# A nanobody against 7,8-dihydroneopterin aldolase

The surface our nanobody covers is a helical stretch and its neighbouring strands and loops, where hydrophobic side chains lie among charged ones. It belongs to 7,8-dihydroneopterin aldolase from a Flavobacteriales bacterium. Every structure and effect you will meet is a prediction, with no binding experiment behind it.

Here is the target: MTIVVTSSGAERKFYVMSTICLNNMEVYAYHGVFEVEQKVGQWYTVNLEIDVDFSEAAINDDLKGTIDYSKLNEIIRKEMTVKSRLIEHVAHRIANCVLETFPNIEGGTLSIAKKNPPVQGEMESVEVVIEL

And here is the starting nanobody: QVQLVESGGGSVQAGGSLRLSCAASGSISSFYTMAWFRQAPGKGREGVAVIDSSGNTPDAVKGRFTISQDNAKNTLYLQMNSLKPEDTAMYYCAAEKSSSDSSGYSPLDEYDYWGQGTQVTVSS

Predicted starting complex, target first:
């Protein structure tokens, strides 16, 4: 926890870390190694957590100093439209684009879950997870 | 040029069943892939079920919908069970004449033939 006192008075940061979360983004996409997966598609759930110091934006009520989560949403949805064999590859592309667009990100987690995977047996989803 | 015509849509209460038919003007056994898609108002078109030339039918709607074909009648079917209000949509039959790879970000361009659709409405 970092306490910051400004020349205009006592301001403080109570957080050990701050995080922006995009939770349970449902996206219909056509990824897969099987041809039929790429022909009819399936639902995916995407989760993104990014660690970023937005204390200055929080203190000053100012868009400068935080990350535009509408831009994060745009990146994720755009990359999910690019048909790929491996959801690991899709996750790699999203992670790269997010980090390149927002170099002040200190860490985070990205996950992509393929609903109803074409595997033997019952399974709700297969999920890949990348730490940023 | 093959034409696809869907039928069997209509209104049904939640929990009910419907069977959609897709009649083809030519032999369906010559197609590489046939599929059912659906589109709710204001939403994109999504896949419902697919059958390839080998009869493989990966399930896109978790256990409730079954695709099948009758080659003698040149007809594709979609059996829809345990219907829910969220299944309300226009349902489309589609066929791919031969294997192809889409240059766009949507595989919908890979389908050579589309029907005009049949409306399914599920009331609570």
């Amino acid at each position: 926890m970092t306490i910051v006192v400004t020349s205009s008075g006592a301001e403080r940061k109570f957080y050990v870390m701050s995080t922006i979360c995009l939770n349970n983004m449902e996206v219909y996409a056509y990824h897969g190694v099987f041809e039929v997966e790429q022909k009819v598609g399936q639902w995916y759930t995407v989760n993104l957590e990014i660690d970023v110091d937005f204390s200055e934006a929080a203190i000053n009520d100012d868009l400068k100093g935080t990350i535009d989560y509408s831009k994060l949403n745009e990146i994720i949805r755009k990359e999910m439209t690019v048909k790929s064999r491996l959801i690991e590859h899709v996750a790699h592309r999203i992670a790269n684009c997010v980090l390149e667009t927002f170099p002040n990100i200190e860490g985070g987690t990205l996950s992509i879950a393929k609903k109803n995977p074409p595997v033997q047996g019952e399974m709700e989803s297969v999920e890949v997870v990348i730490e940023l | 040029q093959v034409q696809l015509v869907e039928s069997g849509g209509g209104s049904v209460q939640a929990g009910g069943s419907l069977r959609l038919s897709c009649a083809a003007s030519g032999s369906i056994s010559s197609f590489y892939t046939m599929a059912w898609f659906r589109q709710a108002p204001g939403k994109g078109r999504e896949g419902v079920a697919v059958i390839d030339s080998s009869g493989n039918t990966p399930d896109a709607v978790k256990g409730r919908f079954t695709i099948s074909q009758d080659n003698a009648k040149n007809t594709l079917y979609l059996q829809m069970n345990s219907l829910k209000p969220e299944d309300t949509a226009m349902y489309y039959c589609a066929a791919e004449k031969s294997s192809s790879d889409s240059s766009g970000y949507s595989p919908l361009d890979e389908y050579d033939y589309w029907g005009q659709g049949t409306q399914v409405t599920v009331s609570s």

We number each chain sequentially, without an antibody numbering scheme. At the outset, the binder's framework lies against the target's Y28, V40 and W43. Its CDR1 loop meets the target's E35, CDR2 covers V36 and V40, and CDR3 reaches Y30, Q38, K39 and K83.

All replacements are in the binder, and each mutant is made from, and compared with, the best design so far.

## Y32S, E96M and S99R

Our first mutant, Y32S, E96M and S99R, underperforms in silico. It gives up a CDR1 tyrosine that hydrogen-bonds to the target's E35 and a CDR3 glutamate paired with the target's K39, while adding a positive charge. No reliable pose emerges, so we cannot tell which change matters.

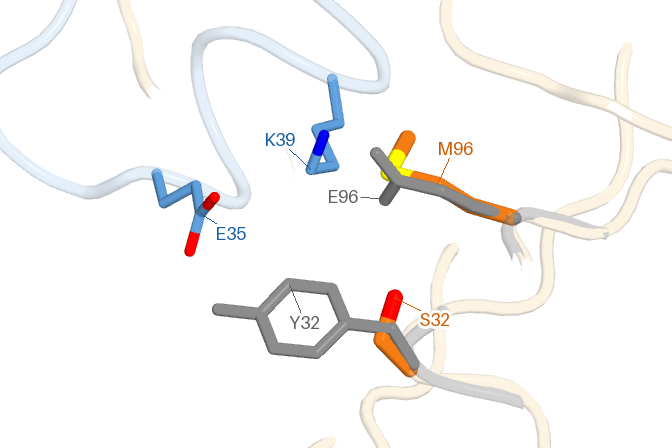
Y32S and E96M, laid onto the earlier pose near the target's E35 and K39, with old side chains gray, new ones orange and target residues blue. Each close-up shows one of several predicted models, with close polar atoms joined by dashes; the text counts only contacts that most of the models share.

## T33S, D101S, L108Y and Y111F

With T33S, D101S, L108Y and Y111F, the nanobody is expected to be a weaker binder, and its placement is uncertain. Of the old residues, only Y111 in CDR3 makes a firm contact, a hydrogen bond to the backbone of the target's K39. Phenylalanine lacks the hydroxyl, which may explain the loss.

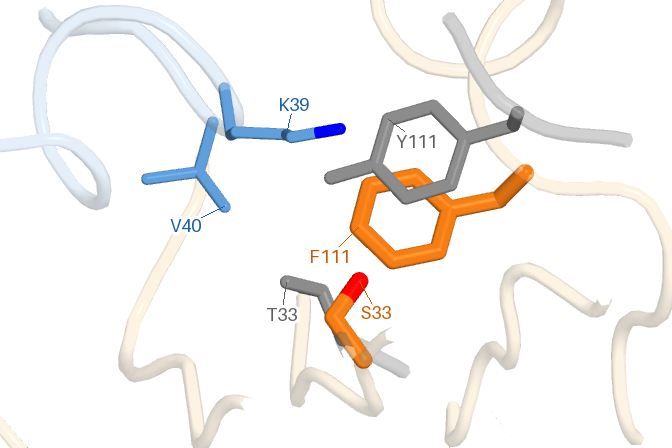
Y111F and T33S beside the target's K39 and V40.

## N56F, S99Y, G104S and Y105T

The calculation favors N56F, S99Y, G104S and Y105T. None of the old residues holds a steady contact. Now F56 in CDR2 rests on the target's F34 and V36, and Y99 in CDR3 lies against its E35. The binder's Y111 also settles against K39, while S104 and T105 stay unengaged. Covering hydrophobic surface with an aromatic ring plausibly helps. We carry all four forward.

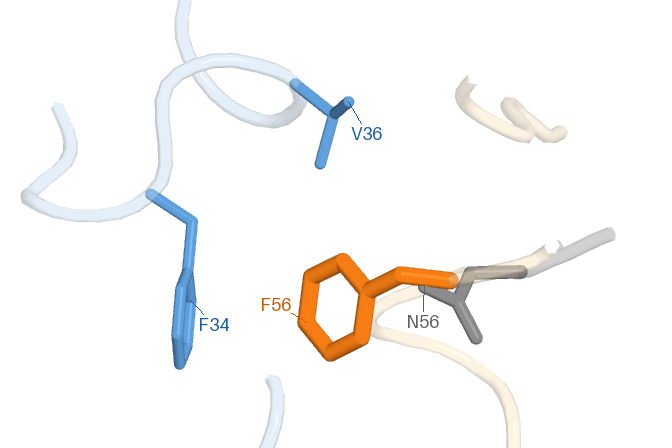
N56F with the target's F34 and V36.

## E96Q, S100Q, S102G and E110R

Together, E96Q, S100Q, S102G and E110R are predicted to destabilize the complex severely. In the best design so far, E96 and E110 both pair with the target's K39, and E110 also with K83. Neutralizing one and reversing the other probably makes CDR3 repel these lysines, though we have no dependable pose to inspect.

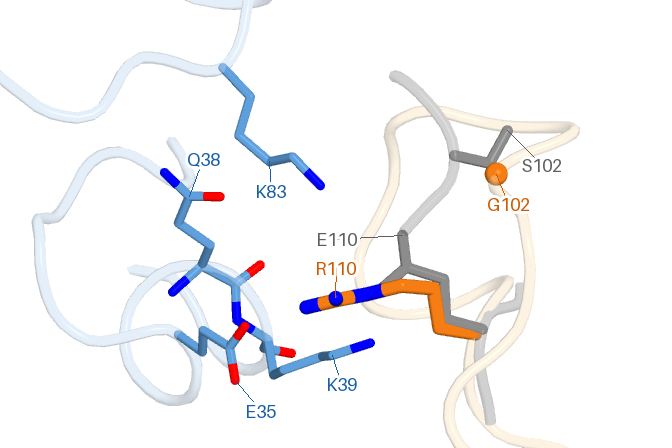
E110R and S102G on the earlier pose, with the target's E35, Q38, K39 and K83.

## Y32N, D59H and S98A

The calculation is indifferent to Y32N, D59H and S98A. N32 loses the tyrosine's hydrogen bond to the target's E35 and only grazes K39; positions 59 and 98 remain out of contact. In CDR3, E96 gains packing on K39, but Y99, S100 and D101 let go of E35, K39 and K83, respectively. The contacts do not explain the tie, and we keep the previous design.

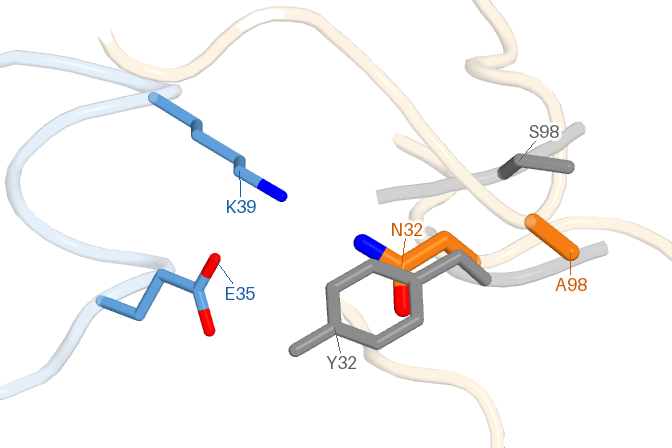
Y32N and S98A near the target's E35 and K39.

## V50T, F56S, S100D and P107L

Next come V50T, F56S, S100D and P107L, and we expect a much weaker binder, with no trustworthy pose. In CDR2, V50 and F56 cover the target's F34, V36 and V40, a patch that polar replacements should suit poorly. CDR3 also loses the rigid proline that rests on the target's Y30.

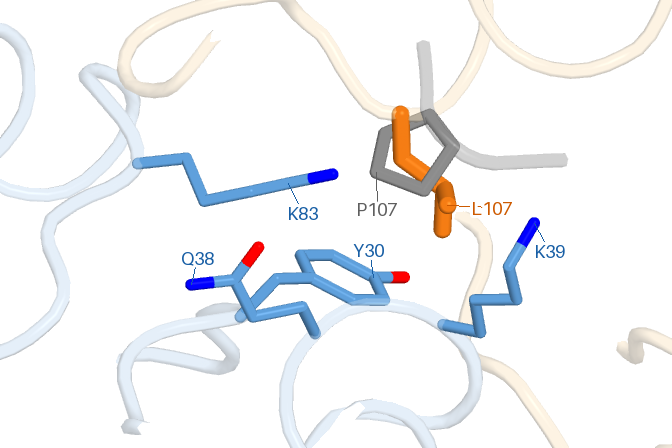
P107L with the target's Y30, Q38, K39 and K83.

## P58W, D59H and S98A

The mutant with P58W, D59H and S98A performs about the same in silico. In CDR2, P58 touches the target's V36 and P118; the larger tryptophan reaches V36, V40 and N116, and H59 makes a backbone hydrogen bond to N116. But the binder's F56 leaves the target's F34, so gains and losses may cancel. Nothing is carried forward.

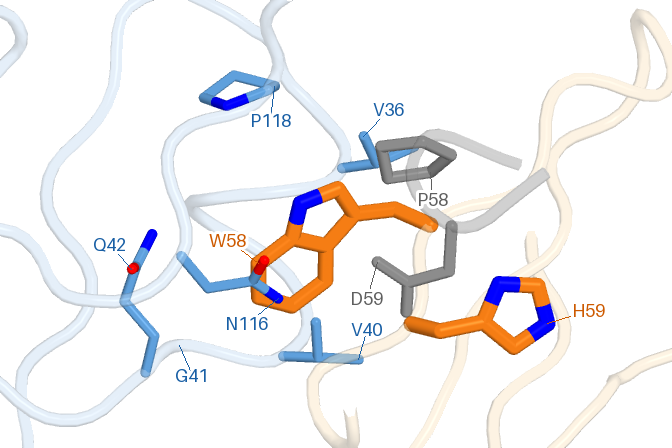
P58W and D59H, with the old binder laid onto the new pose, near the target's V36, V40, N116 and P118.

## A35F, V50I, F56L and L108N

A35F, V50I, F56L and L108N are strongly disfavored by the calculation, which cannot place the binder with confidence. Positions 50 and 56 stay hydrophobic here, so that property alone does not secure the interface. A35 and V50 both sit near the target's V40, and enlarging them together may crowd it.

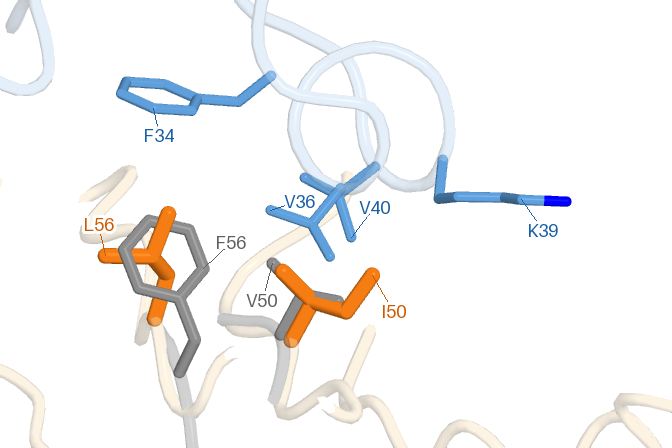
V50I and F56L on the earlier pose, with the target's F34, V36, K39 and V40.

## E96P, S100I, L108S and Y111F

Combine E96P, S100I, L108S and Y111F, and the mutant underperforms badly in silico, without a credible pose. The old E96, S100 and Y111 all make polar contacts with the target's K39. We lose a charge and the tyrosine hydroxyl at once, and proline may also distort the base of CDR3.

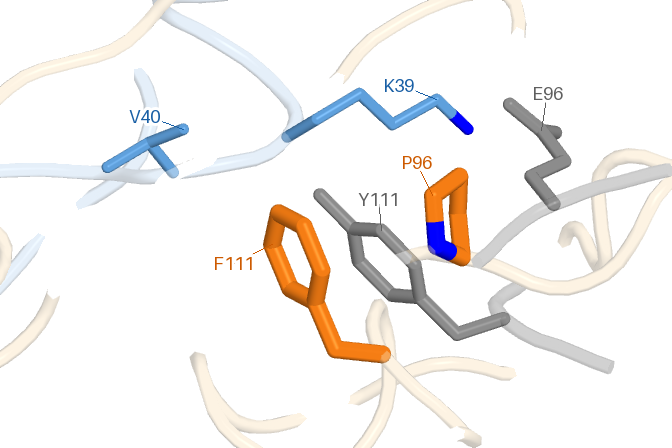
Y111F and E96P beside the target's K39 and V40.

## Y32V, V50L and E110S

For Y32V, V50L and E110S, the prediction is a greatly destabilized complex with no settled pose. Since Y32N was tolerated, suspicion falls more on the other two. Leucine may fit the target's V36 and V40 poorly, and serine cannot form salt bridges with its K39 and K83.

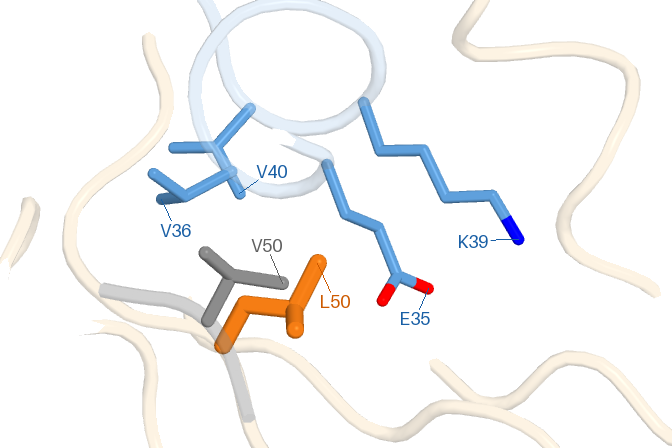
V50L with the target's E35, V36, K39 and V40.

## T33L, P58W and S106P

With T33L, P58W and S106P, we expect a stronger binder. In CDR1, L33 now leans on the target's K39, where threonine had no steady contact. W58 keeps the proline's contacts with V36 and P118 and adds V40. The binder's K62 gains a hydrogen bond to the target's M123 backbone, while F56 leaves F34.

P58W brought no net gain in different company, so L33 may be contributing, or P106, which makes no steady contact but could stiffen CDR3. This becomes the best design so far.

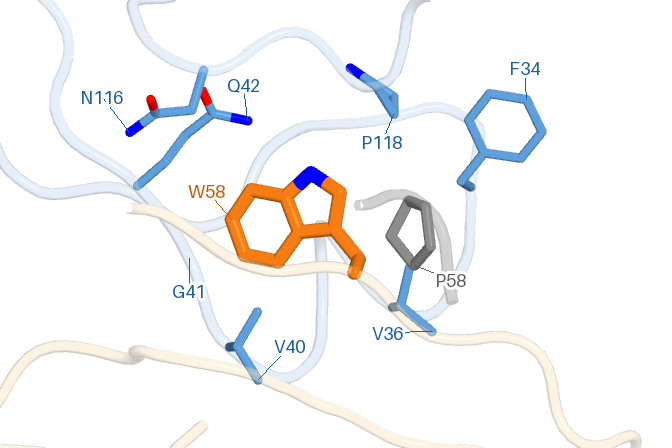
P58W among the target's F34, V36, V40, Q42, N116 and P118.

## S53N, E96L and Y99T

The mutant carrying S53N, E96L and Y99T outperforms in silico. L96 trades a salt bridge with the target's K39 for packing against it. Remember that lysine has a long hydrocarbon stem, and that the binder's E110 still pairs with its charge, although it loses K83.

T99 keeps the packing on the target's E35 and adds a hydrogen bond. N53 stays out of contact, and W58 gains a hydrogen bond to the target's N116 backbone. We keep all three replacements, without knowing each one's share.

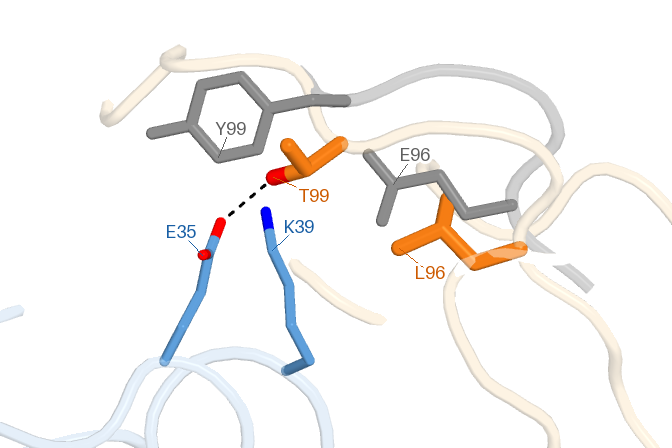
Y99T and E96L with the target's E35 and K39.

## S98A, S100L and E110D

S98A, S100L and E110D are disfavored by the calculation. D110 preserves the salt bridge to the target's K39, but L100 merely brushes that lysine, losing the backbone hydrogen bond of S100. A98 remains unengaged. The binder's L33 slips off K39, and W58 loses packing on Q42 and N116. Perhaps the shorter acid or the bulkier leucine shifts the fit.

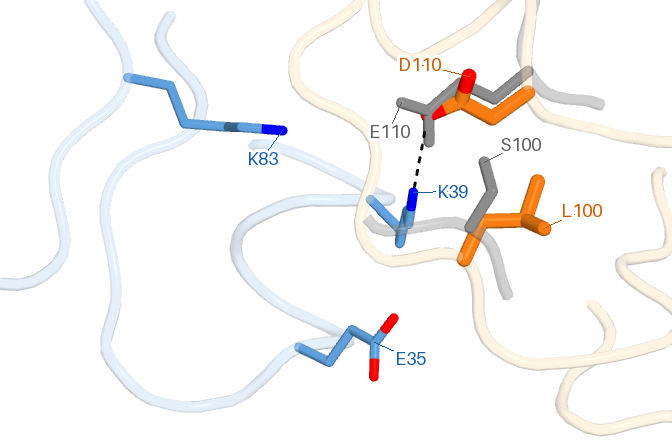
E110D and S100L near the target's E35, K39 and K83.

## V50A, D52E, F56G and L96G

V50A, D52E, F56G and L96G are predicted to destabilize the complex greatly. A50 hardly reaches the target's V36 and V40, G56 abandons V36, and G96 abandons K39. E52, like the aspartate, only skims V36. The binder's W58 shifts toward V36, losing Q42, P118 and its hydrogen bond to N116. New bonds from the binder's D59 and K62 to N116 apparently cannot repay the lost packing.

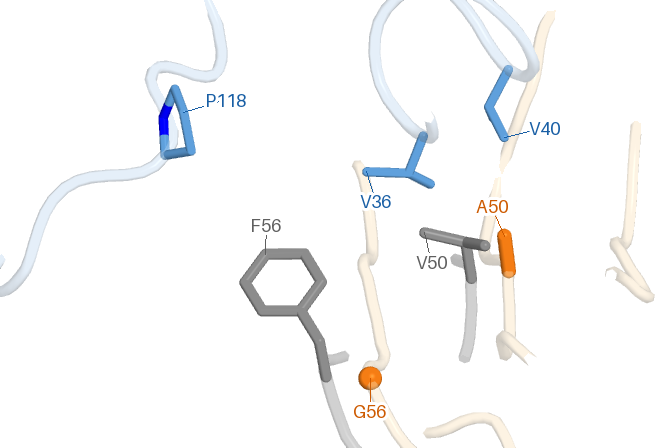
V50A and F56G with the target's V36, V40 and P118.

## L33Y, W58Y and P107V

With L33Y, W58Y and P107V, a far weaker binder is expected, and no convincing pose is found. The old residues all pack against the target: L33 on K39, P107 on Y30, and W58 across V40, Q42, N116 and P118. Tyrosine may be too bulky at 33 or a poor match for the tryptophan's span, and valine lacks proline's rigidity.

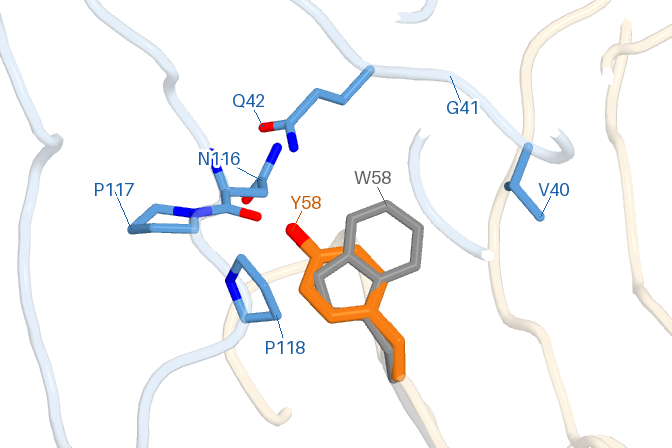
W58Y on the earlier pose, near the target's V40, Q42, N116 and P118.

## What this target wants

The best design overall carries T33L, S53N, N56F, P58W, E96L, S99T, G104S, Y105T and S106P. It far outperforms the start in silico, with moderate confidence in its interface.

Its sequence is: QVQLVESGGGSVQAGGSLRLSCAASGSISSFYLMAWFRQAPGKGREGVAVIDNSGFTWDAVKGRFTISQDNAKNTLYLQMNSLKPEDTAMYYCAALKSTSDSSSTPPLDEYDYWGQGTQVTVSS

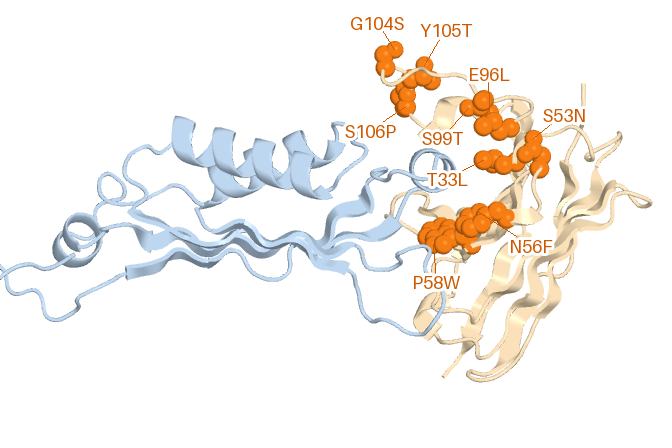
The final complex, with the target pale blue, the binder pale orange and the changed side chains as orange spheres.

Because replacements always come in groups, take these preferences as inferences. The predictions favor hydrophobic cover for the target's V36 and V40, from the binder's F37, V50, F56 and W58, with the tryptophan extending to N116 and P118. Around the target's K39, they favor leucines at 33 and 96 for packing, glutamate at 110 for the charge, and S100 and Y111 for hydrogen bonds.

The target's E35 suits hydroxyl-bearing partners, T99 and Y32, though that tyrosine seems dispensable. The binder's P107 rests on Y30. Its framework completes the interface, with E46 and G47 at the target's Y28 and W43, and A60 and K62 bonding to the loops around N116 and M123.

The calculation disfavors every mutant that alters the binder's V50, P107, E110 or Y111, even conservatively. It also argues against stripping side chains from the hydrophobic patch, or facing the target's lysines with a positive charge.